# Interface mutations in a minibinder against a MoaD/ThiS family protein

The target was a MoaD/ThiS family protein, one of a group of small sulfur carriers with a ubiquitin-like fold. Its binding site comprised a largely hydrophobic sheet face, the bordering loops and an adjacent arginine-bearing helix.

Target sequence: MNADNLDITLTRGPDNSATVQITVRLFGTARRAAGLTHLEIAAPARCSERQLARLIQSSIPSLVGPVIDIDTLRLKTSHTFNLNGVAFIDGEVELRSGDEILLFSSQAGG

Starting minibinder, 88 residues: QSLKEIVEQAAEMHRTVKKALKELGGKMSKNFKKFIKPVLNNILGDLKKNAKKIKDPEKVFDDIRKVIKNPSEKGVRKFIKEMKKIAQ

Here is the predicted structure of the unmutated complex.
């Protein structure tokens, strides 16, 4: 009896990456809407902006509306993901455990 | 949201930026400026929403606008020190 088929993702993928542990840091409107300064999530090592938005909203549904567009379920144009303070996420990004995703408003003065 | 909370957010952002610069060999890059300007604009927006809590808000706004126009790690650090004094 094979009841231990726990995580098929550990044996898949040519790049040997299932998930990585990252920190999402929330600022401004996102921090206020979430009631959190940050959260740690497991994300695919090769991760799209859309996947990241989906992961965050599943953990913090209150971000839908103020931060994540309710119709498209993508990050609103008023907000930005930035990797480690050095790269904006446009499409897919390669993540490593310990990476920080900064989520903040791109609007001046709110 | 208090001035203290805004200052803590700014300090947190600055810490993340310092870590990123250290990992990239310390050089201010085009990407750093593209990142830090939106961060600072977010802080400015929060400060404007809390203008009544700021003793001299126009000076504070002018100071952060100067950093936004020409960002540097030192400029951000100096502005955060100013904000810590104001938020006491």
């Amino acid at each position: 009896m094979n009841a231990d088929n726990l995580d098929i993702t550990l044996t898949r993928g040519p790049d040997n990456s299932a998930t990585v542990q990252i920190t999402v840091r929330l600022f401004g409107t996102a921090r206020r809407a979430a009631g959190l300064t940050h959260l740690e999530i497991a994300a695919p090592a090769r991760c799209s902006e859309r996947q990241l938005a989906r992961l965050i909203q599943s953990s913090i549904p209150s971000l839908v509306g103020p931060v994540i567009d309710i119709d498209t379920l993508r990050l609103k144009t008023s907000h930005t993901f930035n990797l480690n303070g050095v790269a904006f996420i446009d499409g897919e990004v390669e993540l490593r455990s310990g990476d920080e995703i900064l989520l903040f408003s791109s609007q001046a003065g709110g | 949201q208090s001035l203290k909370e805004i200052v803590e957010q700014a300090a947190e952002m600055h810490r993340t930026v310092k870590k990123a610069l250290k990992e990239l060999g310390g050089k201010m890059s085009k990407n750093f400026k593209k990142f830090i300007k939106p961060v600072l604009n977010n802080i400015l927006g929060d400060l404007k929403k809390n203008a009544k809590k700021i003793k001299d808000p126009e000076k504070v706004f002018d100071d952060i606008r100067k950093v936004i126009k020409n960002p540097s790690e030192k400029g951000v650090r100096k502005f955060i020190k100013e904000m810590k004094k104001i938020a006491q």

All structures and binding effects were predicted by computation, and none was measured experimentally. Each variant was made from, and compared with, the best design up to that point, called the baseline. Target residues are labelled as such below, and all others belong to the binder.

## The sheet face and its margins

The first mutation, Phe35 to Tyr, altered a ring in binder helix 2 that rested against target Asn82, Gly85, Leu102 and Phe104. Adding it was predicted to weaken binding, so Phe35 stayed. The variant could not be placed reliably on the target. A plausible reason was the cost of burying a hydroxyl group against a mostly nonpolar surface.

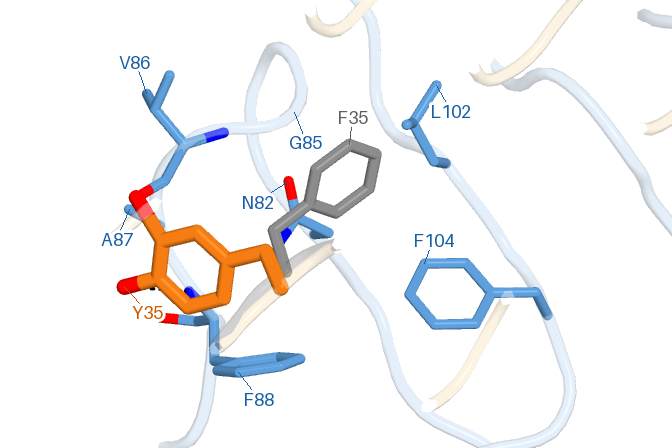
Phe35 to Tyr, with the old side chain in gray, the new one in orange, and target residues including Asn82, Leu102 and Phe104 in blue. Dashes in these pictures mark polar contacts in a single prediction; only those that persist from model to model count as bonds in the text.

Gln9 to Arg replaced a residue in binder helix 1 that lay against target Phe27 and Arg31 and hydrogen-bonded to the backbone of target Gly28. The computed outcome was a strongly destabilized complex. No dependable binding arrangement emerged, perhaps because a longer, positively charged side chain fitted poorly beside target Arg31.

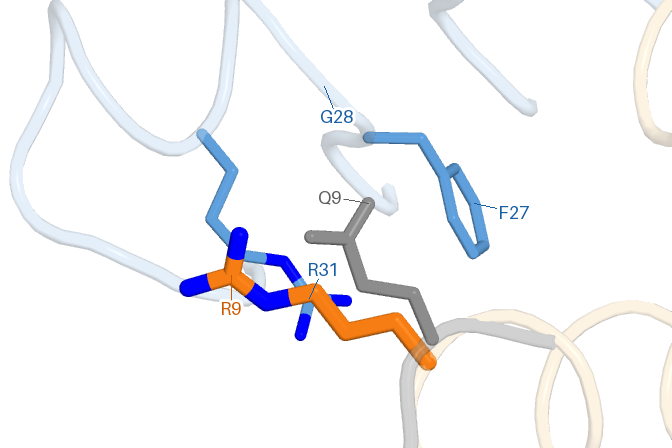
Gln9 to Arg, overlaid on the baseline pose, with target Phe27, Gly28 and Arg31.

Asn41 to Gln lengthened a helix 2 side chain that touched target Ala108. With this mutation, the design likely ranked alongside the baseline as a binder, and it was not adopted. Gln41 had no persistent partner, suggesting that the original contact contributed little.

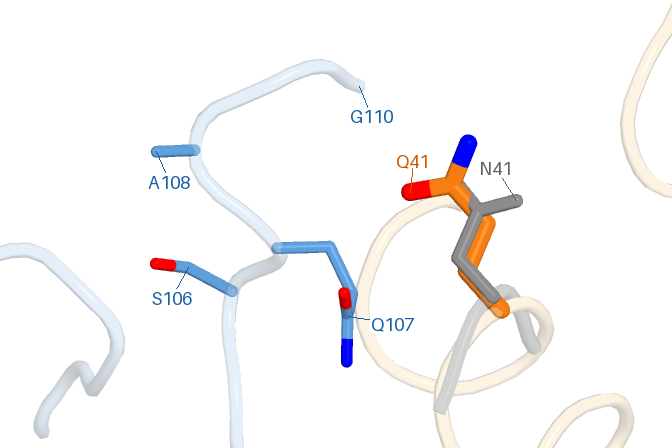
Asn41 to Gln beside target Ser106, Gln107, Ala108 and Gly110.

Phe35 to Leu removed the ring that met target Asn82, Gly85, Leu102 and Phe104. The mutation was expected to make binding essentially no different, and Phe35 was retained. Leu35 contacted target Asn82, Gly85, Phe88 and Phe104, while Met13 picked up target Leu102. Nonpolar character therefore seemed more important here than aromaticity.

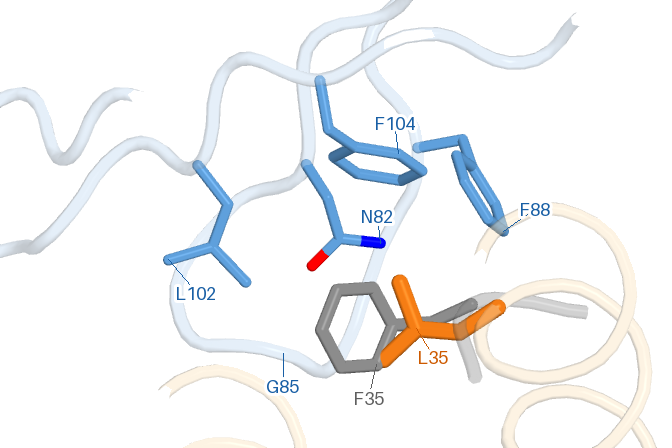
Phe35 to Leu with target Asn82, Gly85, Phe88, Leu102 and Phe104.

## The arginine-bearing helix

Asp46 to Leu replaced the helix 2 carboxylate that formed a salt bridge with target Arg32. The modelled result was a less stable complex, and the starting design remained the baseline. The variant's position on the target was uncertain, but leucine could not pair with the arginine's charge, which probably accounted for the loss.

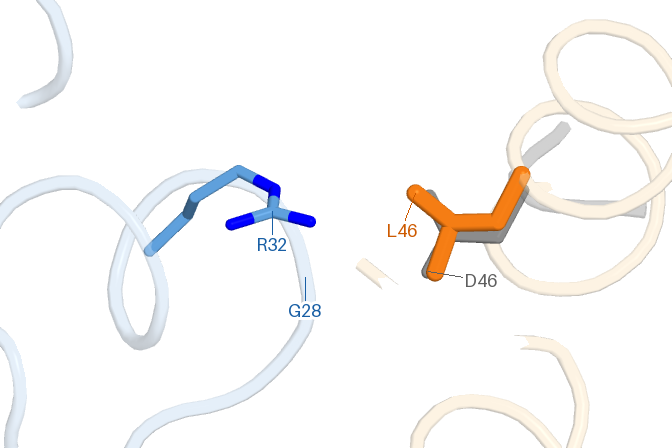
Asp46 to Leu near target Gly28 and Arg32.

Lys49 to Arg changed a residue one turn further along helix 2 that had no lasting target contact. With Arg49, the design was predicted to rank above the baseline and took its place. The arginine lay against target Arg32 despite their shared charge, possibly because flat guanidinium groups can stack.

Contacts also changed along helix 1, so the gain may not have been purely local. Gln9 traded its hydrogen bond to target Gly28 for bonds to target Arg31 and the backbone of target Leu26, and it reached target Thr37. Glu12 lost its salt bridge to target Arg31, and Thr16 left target Leu102.

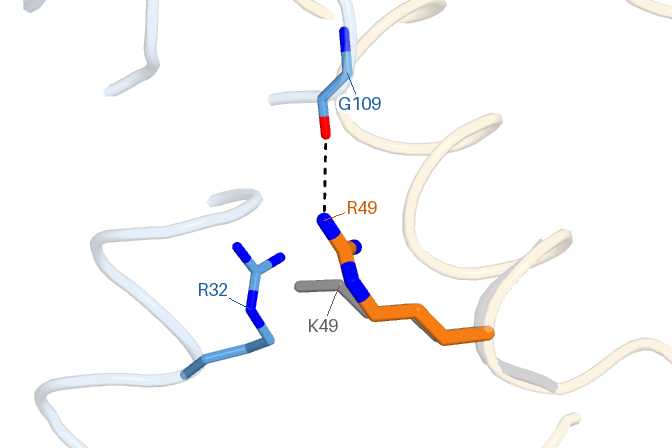
Lys49 to Arg with target Arg32 and Gly109, the earlier binder overlaid on the new pose.

## The loops bordering the sheet

Ala20 to Ile enlarged a helix 1 residue that sat against target Gly85. Adding this mutation was predicted to make binding much weaker. Ile20 still touched the glycine, but Gln9 lost its hydrogen bonds to target Leu26 and Arg31 and its contact with target Thr37. Extra bulk so close to the target backbone may have disturbed the seating of the helix.

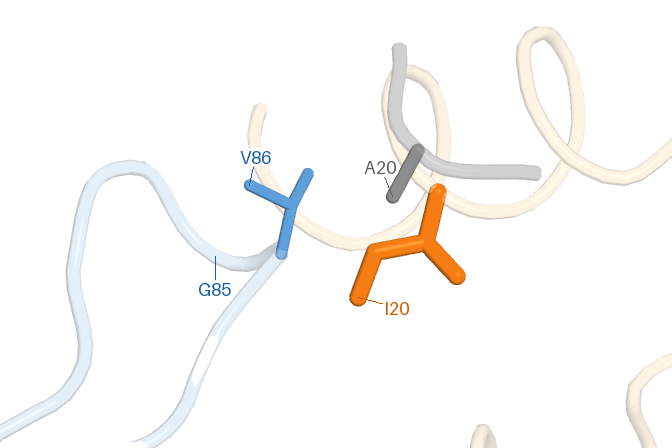
Ala20 to Ile with target Gly85 and Val86, the earlier binder overlaid on the new pose.

The next variant combined Gln9 to Arg, Asn31 to Ile and Asn42 to Val. Gln9 had engaged target Leu26, Phe27, Arg31 and Thr37. In helix 2, Asn31 had grazed target Val86, while Asn42 had met target Phe27, Gly28 and Gly110 and hydrogen-bonded to the backbone of target Ser105. Together the mutations greatly destabilized the modelled complex, leaving its geometry unresolved. Arg9 had already fared badly alone, and valine could not supply a side-chain hydrogen bond, but the individual costs were unknown.

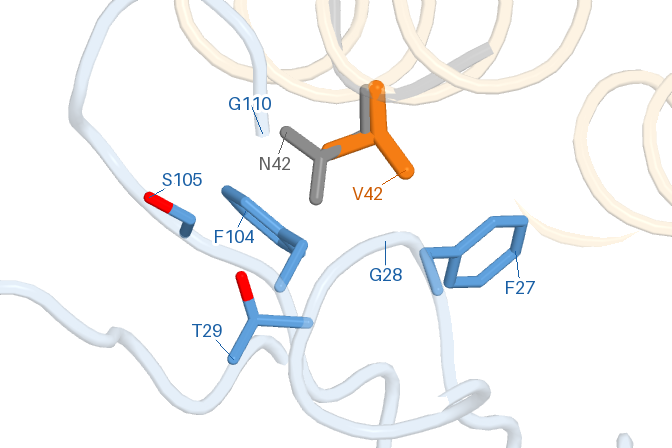
Asn42 to Val, overlaid on the baseline pose, with target Phe27, Gly28, Ser105 and Gly110.

Gln9 to Val, Asn42 to Leu and Arg49 to Pro replaced the amides bonded to target Leu26 and Ser105, along with the arginine beside target Arg32. With these mutations, the binder likely ranked far below the baseline. No trustworthy complex was obtained. Lost hydrogen bonding and distortion of helix 2 by proline were both plausible causes.

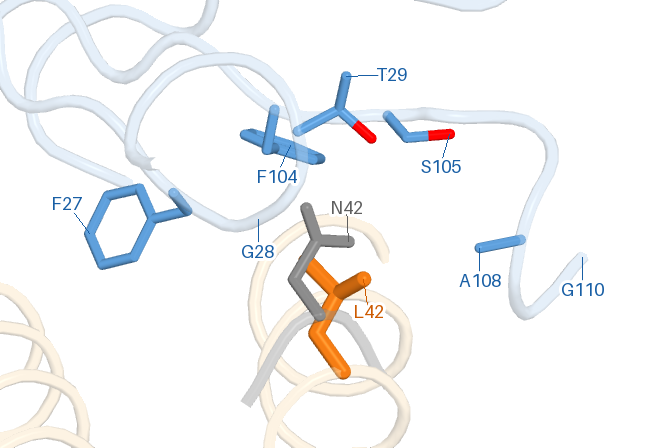
Asn42 to Leu among target Phe27, Gly28, Phe104, Ser105 and Gly110.

Leu24 to Ile moved the branch point of a helix 1 side chain that leaned on target Val86. This mutation was expected to weaken binding greatly. Ile24 only brushed the valine, suggesting that leucine's shape was needed to reach it. Elsewhere, Gln9 gave up its bonds to target Leu26 and Arg31 and its contact with target Thr37, returning to target Gly28. Glu12 met target Phe27, and Thr16 regained target Leu102.

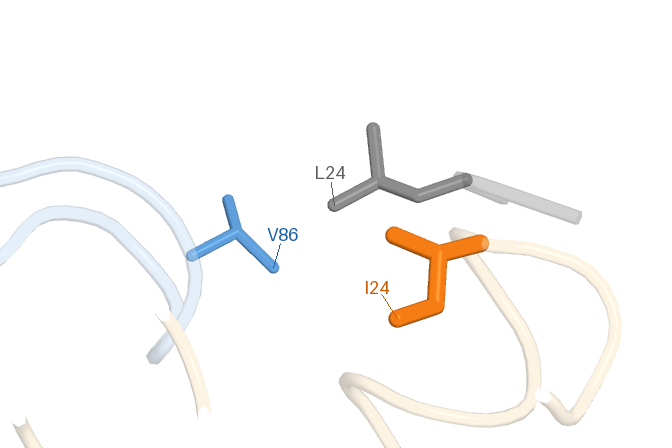
Leu24 to Ile beside target Val86.

Asn31 to Thr, Phe35 to Val and Val39 to Pro were made together in helix 2. Asn31 had lightly touched target Val86, Phe35 had covered target Asn82, Gly85, Leu102 and Phe104, and Val39 had met target Phe27 and Phe104. The predicted outcome was a far less stable complex, so the Arg49 design remained the baseline. New contacts could not be assigned reliably. Valine may have been too short to fill position 35, and proline may have bent the helix where it crossed the sheet.

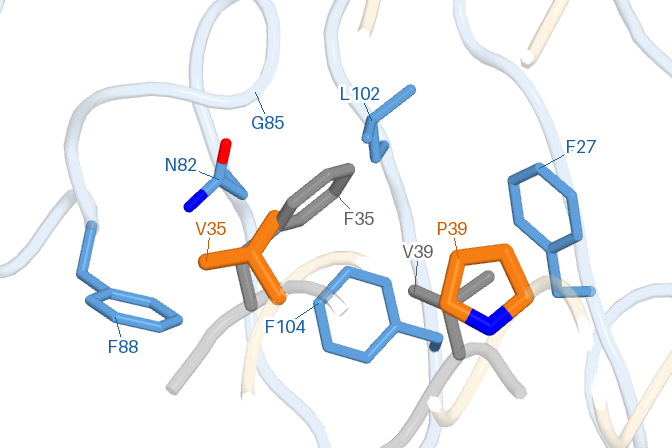
Phe35 to Val and Val39 to Pro facing target Phe27, Asn82, Leu102 and Phe104.

Phe32 to Leu altered a helix 2 residue with no consistent target partner. With Leu32, the binder was predicted to rank far above the baseline, and the mutation was carried forward with Arg49. The binder shifted on the target, and Leu32 contacted target Gly85. Glu12 recovered its salt bridge to target Arg31, and Thr16 its contact with target Leu102.

Gln9 bonded to the backbone of target Gly28 instead of target Leu26 and Arg31, and left target Thr37. The same switch had accompanied Leu24 to Ile, so it could not alone explain the gain. The smaller side chain at position 32 may have let the helices settle more favorably on the sheet.

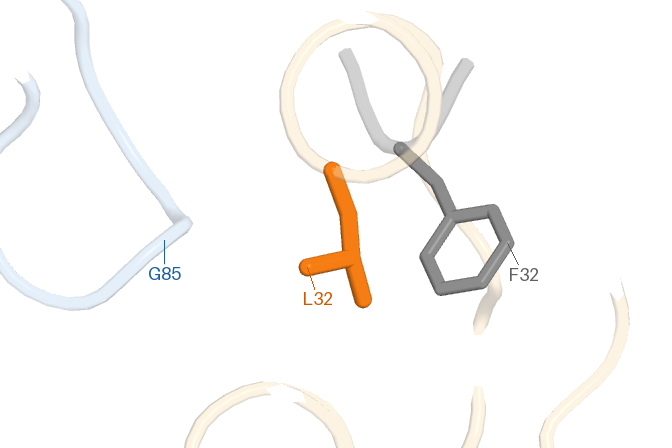
Phe32 to Leu beside target Gly85.

## Contacts along the two binder helices

Pro38 to Val, Asp46 to Glu and Arg49 to Asp were combined in helix 2. Pro38 had rested on target Phe104, while Asp46 had paired with target Arg32 and Arg49 had lain near it. Adding these mutations made predicted binding much weaker. Val38 touched target Phe104 and Ser105 and Glu46 kept the salt bridge, but Asp49 found no regular partner and Val39 lost target Phe104. These losses, or repulsion between the neighboring acids, may have outweighed the added contact.

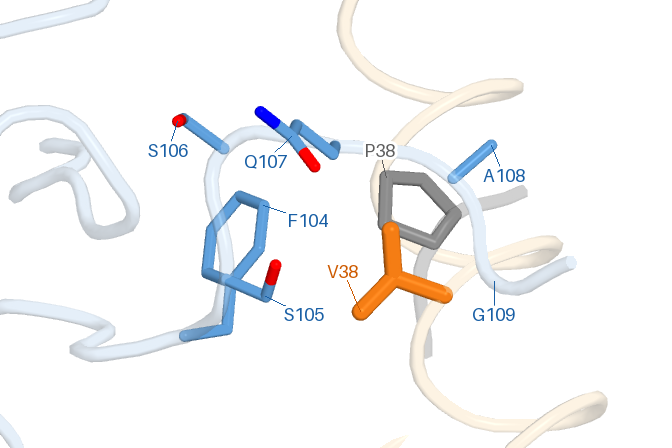
Pro38 to Val with target Phe104 through Gly109.

Leu32 to Tyr put an aromatic ring in place of the leucine touching target Gly85. The computed effect was a large destabilization, and Leu32 stayed. The binder shifted, leaving Tyr32 without a sustained target contact. Ala20 moved from target Gly85 to target Asn84, and Asn31 lost its hydrogen bond to target Val86 and its contact with target Phe88, although Gln1 engaged target Arg32. Together with the phenylalanine result, this suggested that a ring was too bulky here.

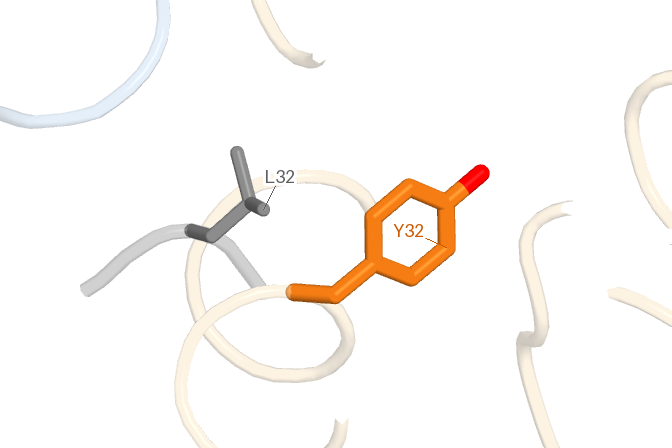
Leu32 to Tyr, the earlier binder overlaid on the new pose, with no target residue near enough to be drawn.

Glu12 to Asp shortened the helix 1 acid that formed salt bridges with target Arg25 and Arg31. With Asp12, the binder likely ranked level with the baseline, which was kept. The aspartate paired only with target Arg31 but also lay against target Phe27, so either acid appeared adequate for this basic patch.

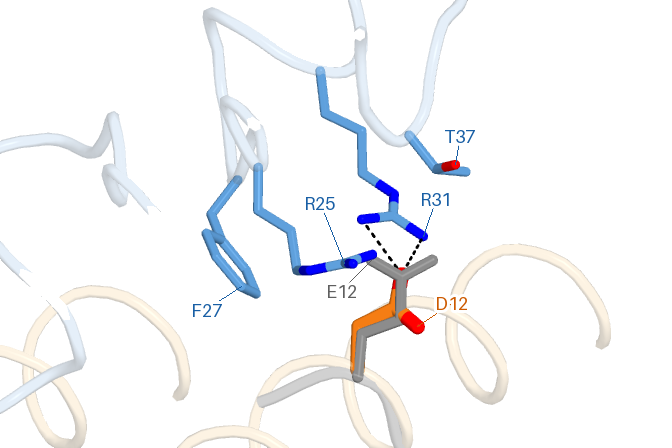
Glu12 to Asp with target Arg25, Phe27, Arg31 and Thr37.

Glu12 to Arg, Ala20 to Val and Arg49 to Gln changed the acid bridging target Arg25 and Arg31, the alanine against target Gly85 and the arginine near target Arg32. The combination was expected to make binding far weaker. No well-defined placement resulted. Charge reversal between the target arginines was a likely contributor, as was added bulk at position 20, but neither was isolated here.

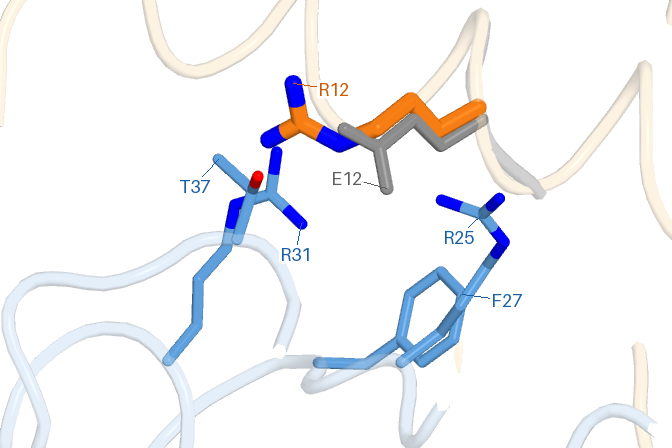
Glu12 to Arg, overlaid on the baseline pose, with target Arg25, Phe27, Arg31 and Thr37.

Another variant joined Gln9 to Ile, Thr16 to Ile and Phe35 to Ile. Gln9 had contacted target Phe27, Gly28 and Arg31, Thr16 had touched target Leu102, and Phe35 had met target Phe27, Leu102 and Phe104. The modelled outcome was a greatly destabilized complex.

Ile9 met target Phe27, Arg31 and Thr37 without the backbone hydrogen bond. Ile16 touched target Asn84, Glu100 and Leu102, and Ile35 touched target Asn82, Gly85, Phe88 and Phe104. Asp46 gained a salt bridge to target Arg31, whereas Glu12 lost that partner and approached the like-charged target Glu100. Leu32 left target Gly85, and Asn42 lost a hydrogen bond to target Arg32. The added nonpolar surface apparently did not compensate for the disturbed polar pairing.

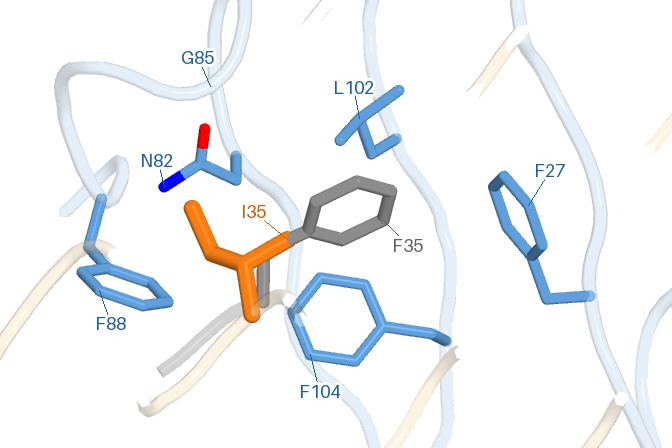
Phe35 to Ile among target Asn82, Gly85, Phe88, Leu102 and Phe104.

Glu12 to Asp, Met13 to Leu and Pro38 to Leu spanned both helices. Glu12 had paired with target Arg25 and Arg31, Met13 had skimmed target Phe27, and Pro38 had contacted target Phe104. With these mutations, the binder was predicted to rank above the baseline, and all three were kept.

Asp12 held the salt bridges and lay against target Arg25 and Phe27, Leu13 remained marginal, and Leu38 spread across target Phe88, Phe104 and Ser106. Thr16 hydrogen-bonded to target Glu100, Gln1 touched target Arg32, and Phe35 exchanged target Phe27 for target Asn82, while Ala20 and Leu32 left target Gly85. Broader coverage by Leu38 and removal of a helical proline were plausible explanations, although that mutation was never tested alone.

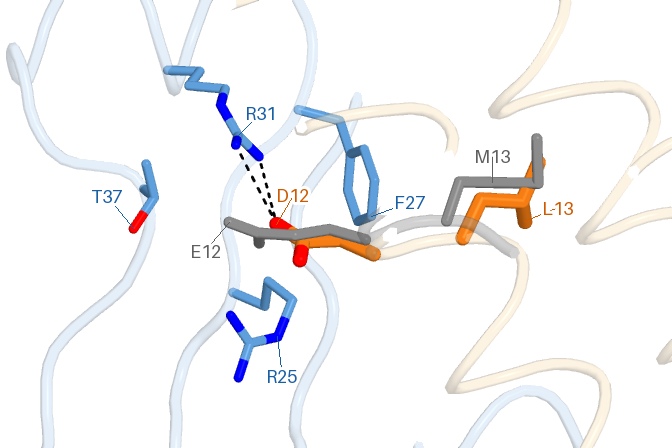
Glu12 to Asp and Met13 to Leu with target Arg25, Phe27, Arg31 and Thr37.

## The interface as a whole

This last variant was the best overall, with predicted binding far better than that of the starting design. It carried Glu12 to Asp, Met13 to Leu, Phe32 to Leu, Pro38 to Leu and Lys49 to Arg.

Final sequence: QSLKEIVEQAADLHRTVKKALKELGGKMSKNLKKFIKLVLNNILGDLKRNAKKIKDPEKVFDDIRKVIKNPSEKGVRKFIKEMKKIAQ

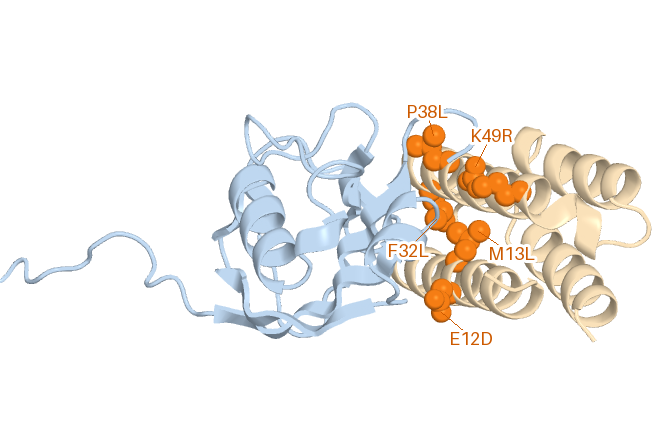
The final complex, with the target in pale blue, the binder in pale orange and side chains differing from the start as orange spheres.

The predictions favored a nonpolar center over target Phe27, Phe88, Leu102 and Phe104, supplied by Phe or Leu at position 35, Val39 and, in the best combination, Leu38. Near target Gly85 and Val86, shape appeared decisive, with alanine preferred at position 20 and leucine at 24 and 32. Around this center, the favored designs kept Gln9 and Asn42 for hydrogen bonds to the target backbone, Glu or Asp at position 12 facing target Arg25 and Arg31, and Asp46 with Arg49 beside target Arg32.

The predictions argued against arginine at position 9, isoleucine at 20 or 24, an aromatic ring at 32, tyrosine at 35 and leucine in place of the acid at 46. New prolines in helix 2, nonpolar replacements for Asn42 and a positive charge at position 12 also appeared unfavorable, although they were examined only alongside other mutations.